# Reading an antibody interface on a bacterial deaminase

Our target is 2-iminobutanoate/2-iminopropanoate deaminase from Bacillota. The site we care about combines one face of a helix with neighboring loops, and our binder is an antibody Fv.

Here is the target sequence: MKKEVFTPKGMKVFGGPVAEAVIAGGFAFVSGQIALDPETGDIIHGTIREETRAALSNLKLLVEEMGASLEDVVKCDVFLSTMKDFDAMNEIYAEFFGTECPPARCGVALELWGGMKIEVGAIVKL

And here is the starting design: VH: EVTLKESGPALVKPTQTLTLTCTFSGFPPDYPVKLLGWIRQPPGKALEWLANIWWDDAKNYNPSLKNRLTISKDTSKNQVVLTMTNMDPVDTATYYCARGRLSTQRVWGQGTMVTVSS VL: DIQMTQSPSSLSASVGDRVTITCLASEDIDYLLAWYQQKPGKAPKLLIYAADYLHSGVPSRFSGSGSGTDYTLTISSLQPEDFATYYCQQGDSYPLTFGGGTKVEIK

Computed backbone of the complex, before any changes:
């Protein structure tokens, strides 16, 4: 098999022509995680700290459904609606990944869809 | 259906510690974006936010209450507990438990009246 | 702390009237504002979140608007069940804070 789509059972995801994750070559390529209520699929608006914590908690839930943990995340792509939010985002990010063995990271600011403040992509080693 | 029920003493003497328990059902308390919190309302007055606890056990407290507050969650019993020390008659109020979606109080319990008097 | 100034503190209106309640924040709250309805002896009930999103099950005669520091709740055609006290609440920074309330009474 060249690639395998992963669809979580225990959480709602944003719909559309997007797999929540794709598994290939011993890695999972995770779609952007946002402040989405995994019970209902609703997009939730909050402060940057709240949206970051929600997005990273959704990432954690998804990664755990794959049988992995946040320690297995090797890359994060962090998309912010403004670089003014960077320090606040980074405080919460450090709570989730720590400083001992964090994933590689790319971060930019750009216009995000749905009025959200943050979106986090990830690559997970399985 | 989400439900929340507050329980605790209706009467507390000044200087005593108040312990309120909120028993909840109808949602997974450790699921992202779910917060549980406490708000109070003195008779005939506006609402005052006290504390909340996040799905991952992060906690926030109203600093005007000078570290009198402790909030905790017991997921095995589906309970959120608020402890408030050194009660005073000005703390007489209806106390509400609420389930939030982030900082918005989406579902409220019916409230429990707590009177603080000698 | 972000102070929420709600006005008017009370108003009298007739069934069918358009009612407008305002909430002024002491700082920009980035649309992170909720509106609640409270009837005597009852818990508050969410009406509007994120300034202009209608909570599920709330009648479409309720709407929210505003940005920055200035926010408004509108009832387009007041009904008998709408006589209550209304509170705004900011969610931008801790501590979370409420407005002082607006009591809507039958004229």

Numbering runs sequentially along each chain, without any antibody convention. The target's helix presents Glu50, Arg53, Ala54, Ser57, Asn58 and Leu61. Its loops offer an acidic stretch around Asp37 and Glu39, followed by Ile44 through Thr47.

The structures and binding changes here are computational predictions, and none is a measurement. We compare each variant with the best design so far.

## The Ile44–Thr47 loop

We begin with light-chain Leu32Gln. This variant's affinity is estimated to be far lower than that of the starting design. The leucine, in CDR-L1, rests against target Gly46 and Thr47, and with glutamine the complex cannot be modelled confidently. A polar amide may be a poor substitute for a hydrocarbon cover over this loop.

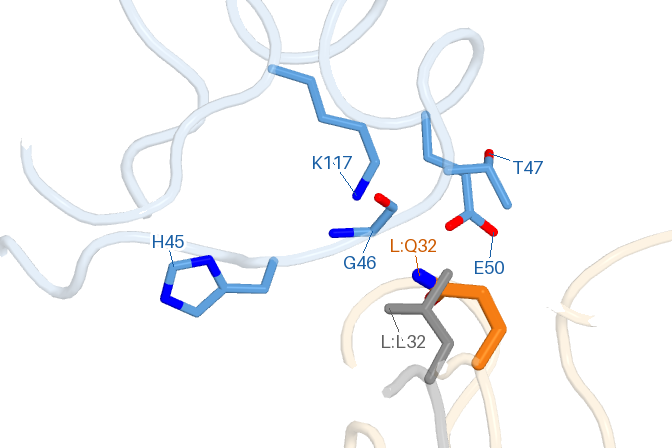
Light-chain Leu32Gln is shown with the old side chain in gray, the new one in orange, and target His45, Gly46, Thr47, Glu50 and Lys117 in blue. Dashes in these pictures mark polar contacts in a single prediction; the description keeps to bonds found in a majority of the models.

In the heavy-chain Leu102Ser variant, predicted recognition of the target is much poorer. This CDR-H3 leucine lies against target Ile44 and Glu50, between loop and helix. We get no dependable structure for serine, but something so small and polar probably leaves that space unfilled.

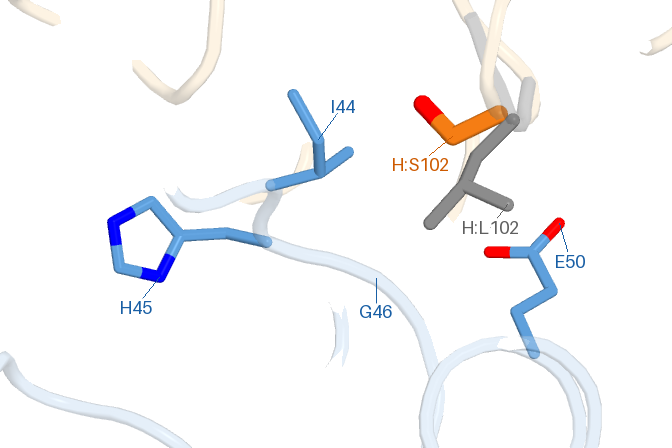
Heavy-chain Leu102Ser is overlaid on the earlier design's pose, beside target Ile44, His45, Gly46 and Glu50.

## Pro38, the helix and the adjoining loop

If you make heavy-chain Tyr31Trp, predicted binding drops sharply. The CDR-H1 tyrosine meets target Pro38 and Glu39 and hydrogen-bonds to the backbone of target Gly10. Tryptophan is bulkier and has no hydroxyl. Either could matter, though the variant's placement is too uncertain to tell.

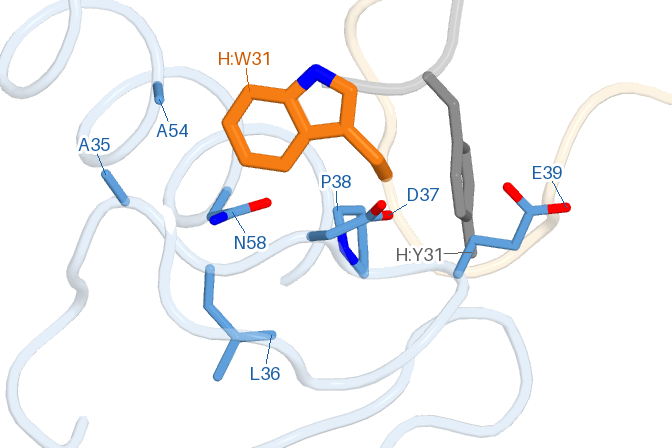
Heavy-chain Tyr31Trp is superimposed on the earlier pose, with target Ala35 through Glu39, Ala54 and Asn58.

The binder with heavy-chain Trp55Met is predicted to underperform the starting design by a wide margin. In CDR-H2, the tryptophan covers target Arg53, Ala54 and Ser57 and hydrogen-bonds to that serine. Methionine yields no trustworthy complex, which suggests that a flexible chain cannot stand in for the broad indole ring.

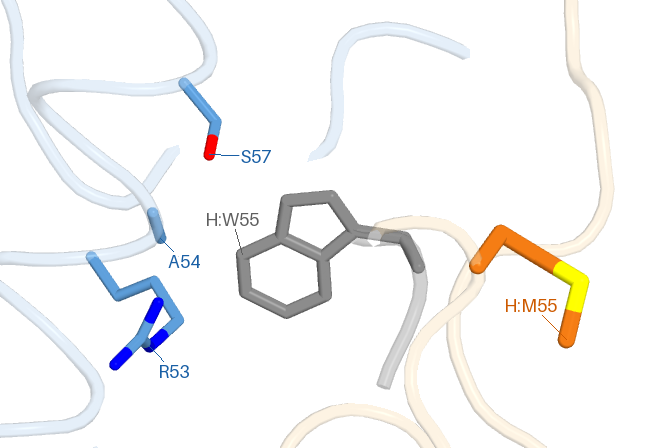
Heavy-chain Trp55Met is set onto the earlier pose, facing target Arg53, Ala54 and Ser57.

Next we evaluate heavy-chain Ala58Leu, and the computed effect on binding is favorable. The CDR-H2 alanine only grazes target Arg53, whereas leucine reaches far enough to settle against it. Arginine has a hydrocarbon stem beneath its charge, so added nonpolar contact is a plausible explanation. We carry this swap forward.

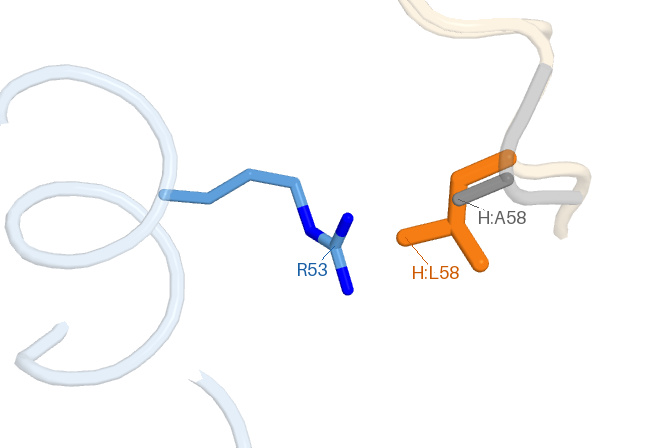
Heavy-chain Ala58Leu appears beside target Arg53.

The light-chain Leu32Ala variant's estimated affinity is far below that of the best design so far. In that design, the leucine touches target His45 as well as Gly46 and Thr47; with alanine, no reliable arrangement emerges. Put this beside the glutamine result, and the position seems to need both bulk and nonpolar character.

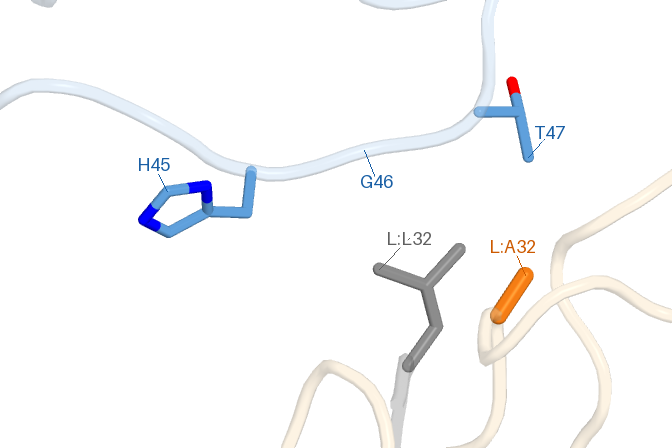
Light-chain Leu32Ala is drawn with target His45, Gly46 and Thr47.

With heavy-chain Leu58Asp, recognition is predicted to be much poorer. You might expect aspartate to pair with target Arg53, which the leucine leans on, but we have no credible structure to support that. Nonpolar packing apparently serves this spot better than a short acidic side chain.

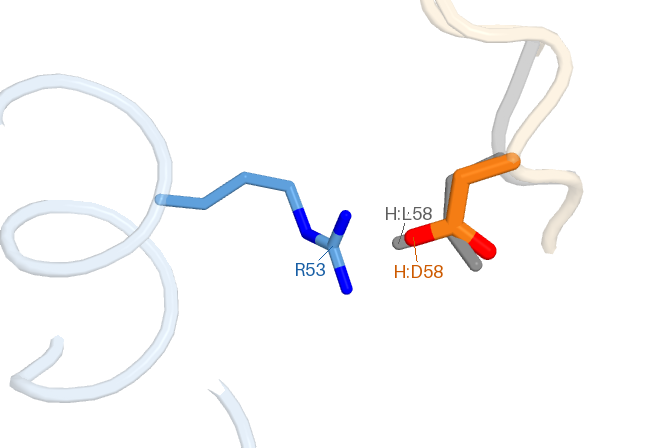
Heavy-chain Leu58Asp is overlaid on the earlier pose, next to target Arg53.

If you make heavy-chain Trp55Met again, now alongside heavy-chain Leu58, modelled binding still falls steeply. The tryptophan has the same hold on target Arg53, Ala54 and Ser57, and methionine again leaves the placement unresolved. The added packing nearby does not seem to make the ring dispensable.

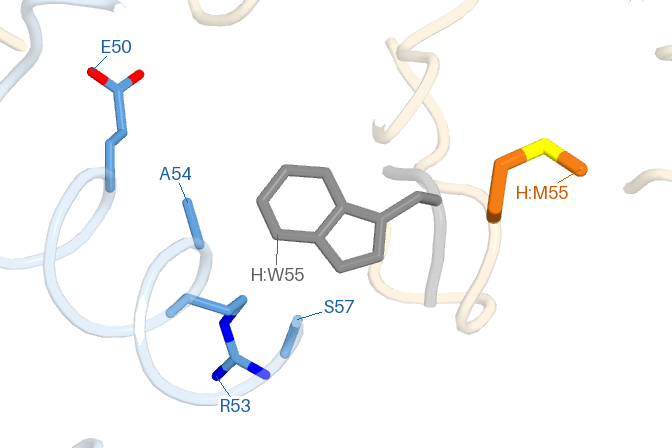
Heavy-chain Trp55Met is superimposed on the earlier pose, with target Glu50, Arg53, Ala54 and Ser57.

## Around the acidic stretch

The binder with heavy-chain Arg101Tyr is predicted to roughly match the best design so far. The CDR-H3 arginine forms salt bridges with target Asp37 and Asp42, hydrogen-bonds to Thr40 and lies against Ile44. Tyrosine keeps only packing against Asp37 and Ile44, and light-chain Tyr53 loses a hydrogen bond to target His45. Those polar links may be worth less than they look. With no clear gain, this swap is left behind.

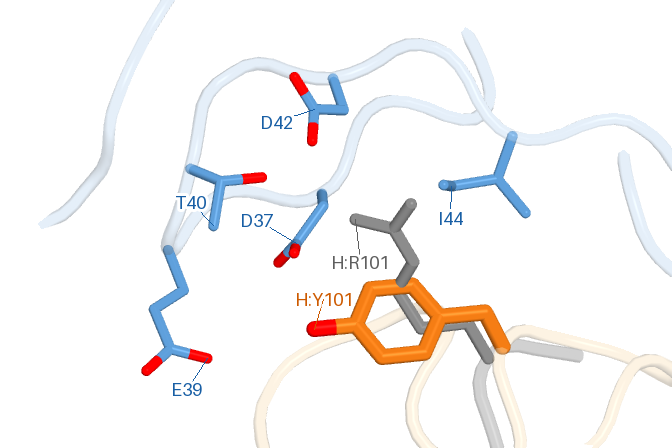
Heavy-chain Arg101Tyr is shown among target Asp37, Glu39, Thr40, Asp42 and Ile44.

For heavy-chain Pro32Ala, the computed verdict on binding is strongly unfavorable. This CDR-H1 proline nestles between Pro38 in the target's loop and Ser57, Asn58 and Leu61 in its helix. The alanine variant cannot be placed with confidence. It plausibly loses both the ring's fit and its restraint on the backbone.

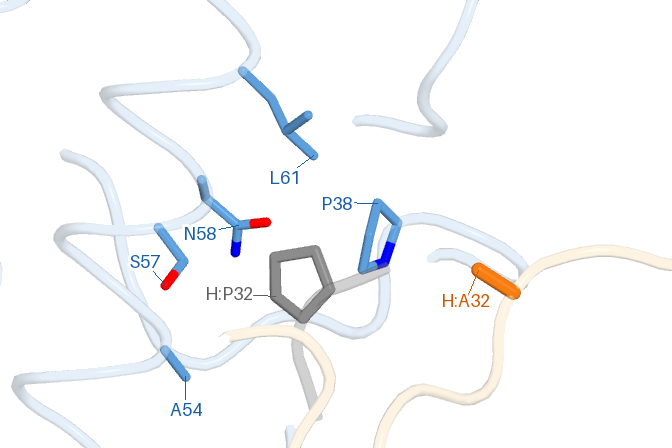
Heavy-chain Pro32Ala is set onto the earlier pose, with target Pro38, Ala54, Ser57, Asn58 and Leu61.

The heavy-chain Gly26Arg variant's affinity is estimated to be far lower than that of the best design so far. The CDR-H1 glycine only brushes target Glu39, and arginine gives no dependable complex, so contacts do not explain the result. Perhaps the binder's loop needs glycine's backbone freedom.

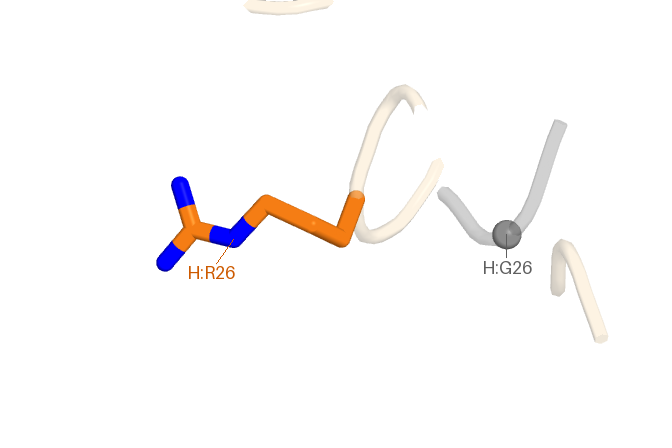
Heavy-chain Gly26Arg is overlaid on the earlier pose, with no target residue near enough to draw.

In the heavy-chain Pro28Ser variant, predicted recognition is much better. The CDR-H1 proline simply rests against target Glu39, while serine hydrogen-bonds to it through both side chain and backbone. Remember that proline has no backbone NH, so the swap supplies that donor along with a hydroxyl. This seems to outweigh heavy-chain Lys34 losing its packing against the same glutamate. We keep the serine, together with heavy-chain Leu58.

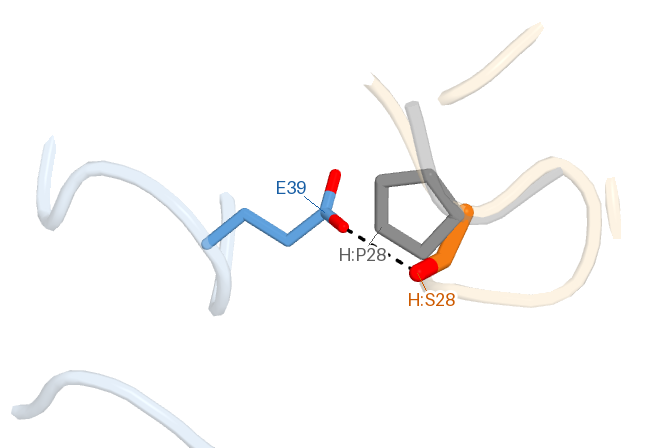
Heavy-chain Pro28Ser appears beside target Glu39.

## Ser57 and Thr47

If you make heavy-chain Trp55Tyr, expected binding goes down a long way. Tyrosine is aromatic and can donate a hydrogen bond, yet no reliable structure shows it taking over at target Arg53, Ala54 and Ser57. Together with methionine, it points to a need for tryptophan's particular size and geometry.

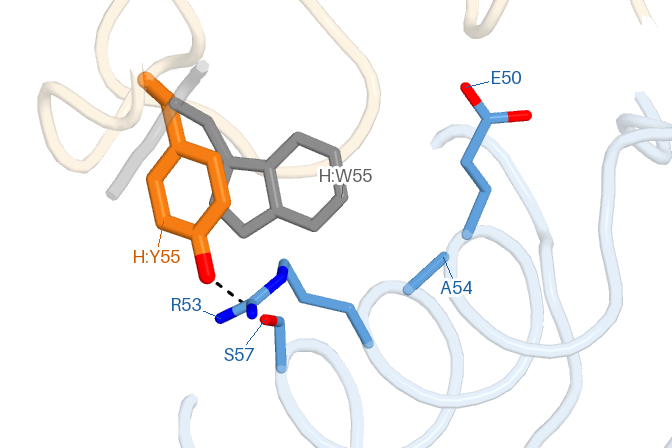
Heavy-chain Trp55Tyr is drawn with target Glu50, Arg53, Ala54 and Ser57.

The binder with light-chain Asp92Tyr about equals the best design so far in predicted binding. Either side chain at this CDR-L3 position merely skims target Thr47, so there is probably little to gain or lose. We stay with aspartate.

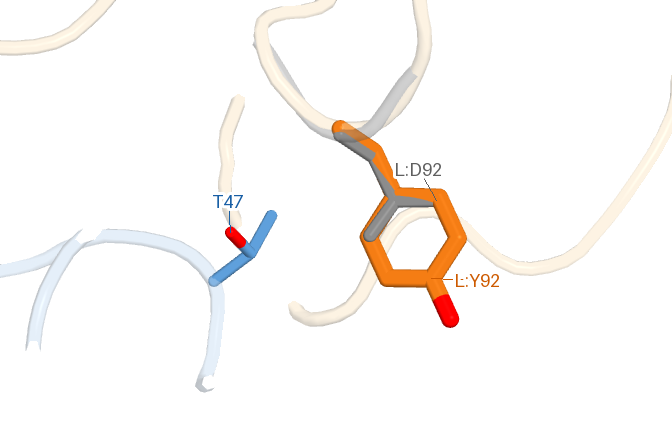
Light-chain Asp92Tyr is shown near target Thr47.

## Where Ile44 and Pro38 border the helix

When we evaluate heavy-chain Arg101Leu, the predicted effect on binding is favorable. The salt bridges to target Asp37 and Asp42 go, as does the hydrogen bond to Thr40, leaving leucine against target Ile44. Lost contacts alone cannot explain a gain. One reading is that arginine's bonds hardly repay the cost of shedding water, and that leucine suits Ile44 better than the larger, more polar tyrosine does. We carry this swap forward too.

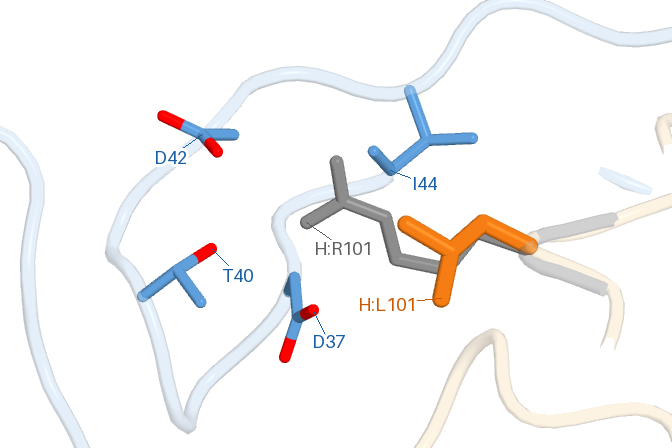
Heavy-chain Arg101Leu appears with target Asp37, Thr40, Asp42 and Ile44.

The heavy-chain Leu102Ala variant's estimated affinity is far below that of the best design so far. Alanine still touches target Glu50 but no longer reaches Ile44. Elsewhere, heavy-chain Ser28 loses a hydrogen bond to target Glu39, heavy-chain Pro32 leaves target Asn58, and target Ala54 trades heavy-chain Trp55 for heavy-chain Val33. Recalling serine here, we can infer that leucine's bulk helps seat the wider interface.

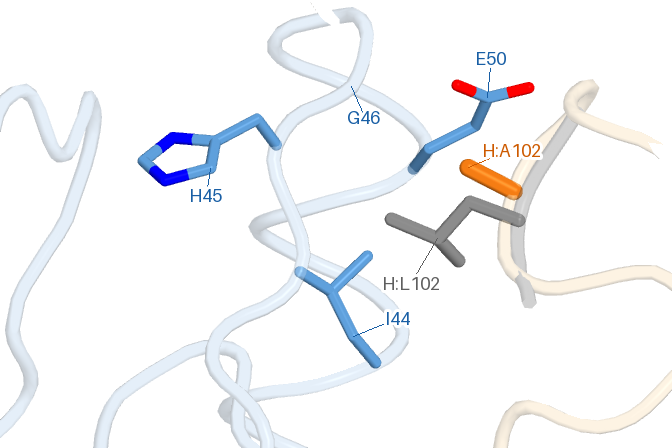
Heavy-chain Leu102Ala is drawn with target Ile44, His45, Gly46 and Glu50.

In the heavy-chain Pro32His variant, modelled recognition is much poorer. Proline fits among target Pro38, Ser57, Asn58 and Leu61, while histidine's position remains uncertain. Since a smaller and a larger replacement both fare badly, proline's shape and rigidity probably matter.

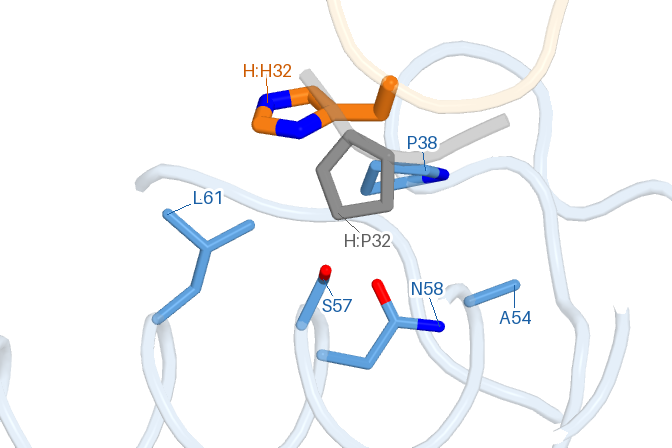
Heavy-chain Pro32His is shown among target Pro38, Ala54, Ser57, Asn58 and Leu61.

## The interface as a whole

The best design of the series carries heavy-chain Pro28Ser, Ala58Leu and Arg101Leu. Its predicted binding is far better than the starting design's, and its interface is modelled with confidence.

Here is its sequence: VH: EVTLKESGPALVKPTQTLTLTCTFSGFSPDYPVKLLGWIRQPPGKALEWLANIWWDDLKNYNPSLKNRLTISKDTSKNQVVLTMTNMDPVDTATYYCARGLLSTQRVWGQGTMVTVSS VL: DIQMTQSPSSLSASVGDRVTITCLASEDIDYLLAWYQQKPGKAPKLLIYAADYLHSGVPSRFSGSGSGTDYTLTISSLQPEDFATYYCQQGDSYPLTFGGGTKVEIK

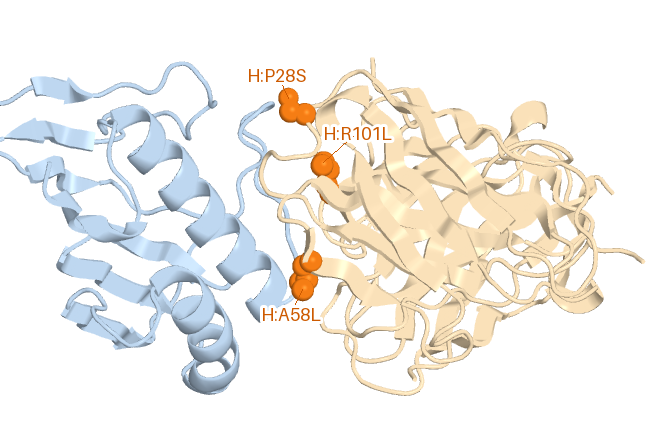
The whole final complex shows the target in pale blue, the binder in pale orange, and side chains that differ from the start as orange spheres.

So what does this target want? Along the helix, the predictions favor tryptophan at heavy-chain 55, proline at heavy-chain 32 and leucine at heavy-chain 58, although that leucine is not among the final model's main contacts. Over the target's Ile44–Thr47 loop, they favor leucines at heavy-chain 101 and 102 and light-chain 32. Around target Glu39, they favor a small hydrogen-bond donor at heavy-chain 28, with heavy-chain Tyr31 and Gly26 left in place.

The final model also has salt bridges from heavy-chain Lys34 to target Asp37 and Glu39, heavy-chain Asp56 to target Arg53, and light-chain Asp30 to target Lys117, though no variant tests them.

The predictions argue against shrinking the packing leucines or making them polar, against treating aromatic rings as interchangeable, and against choosing a charged side chain just because the opposite charge sits nearby.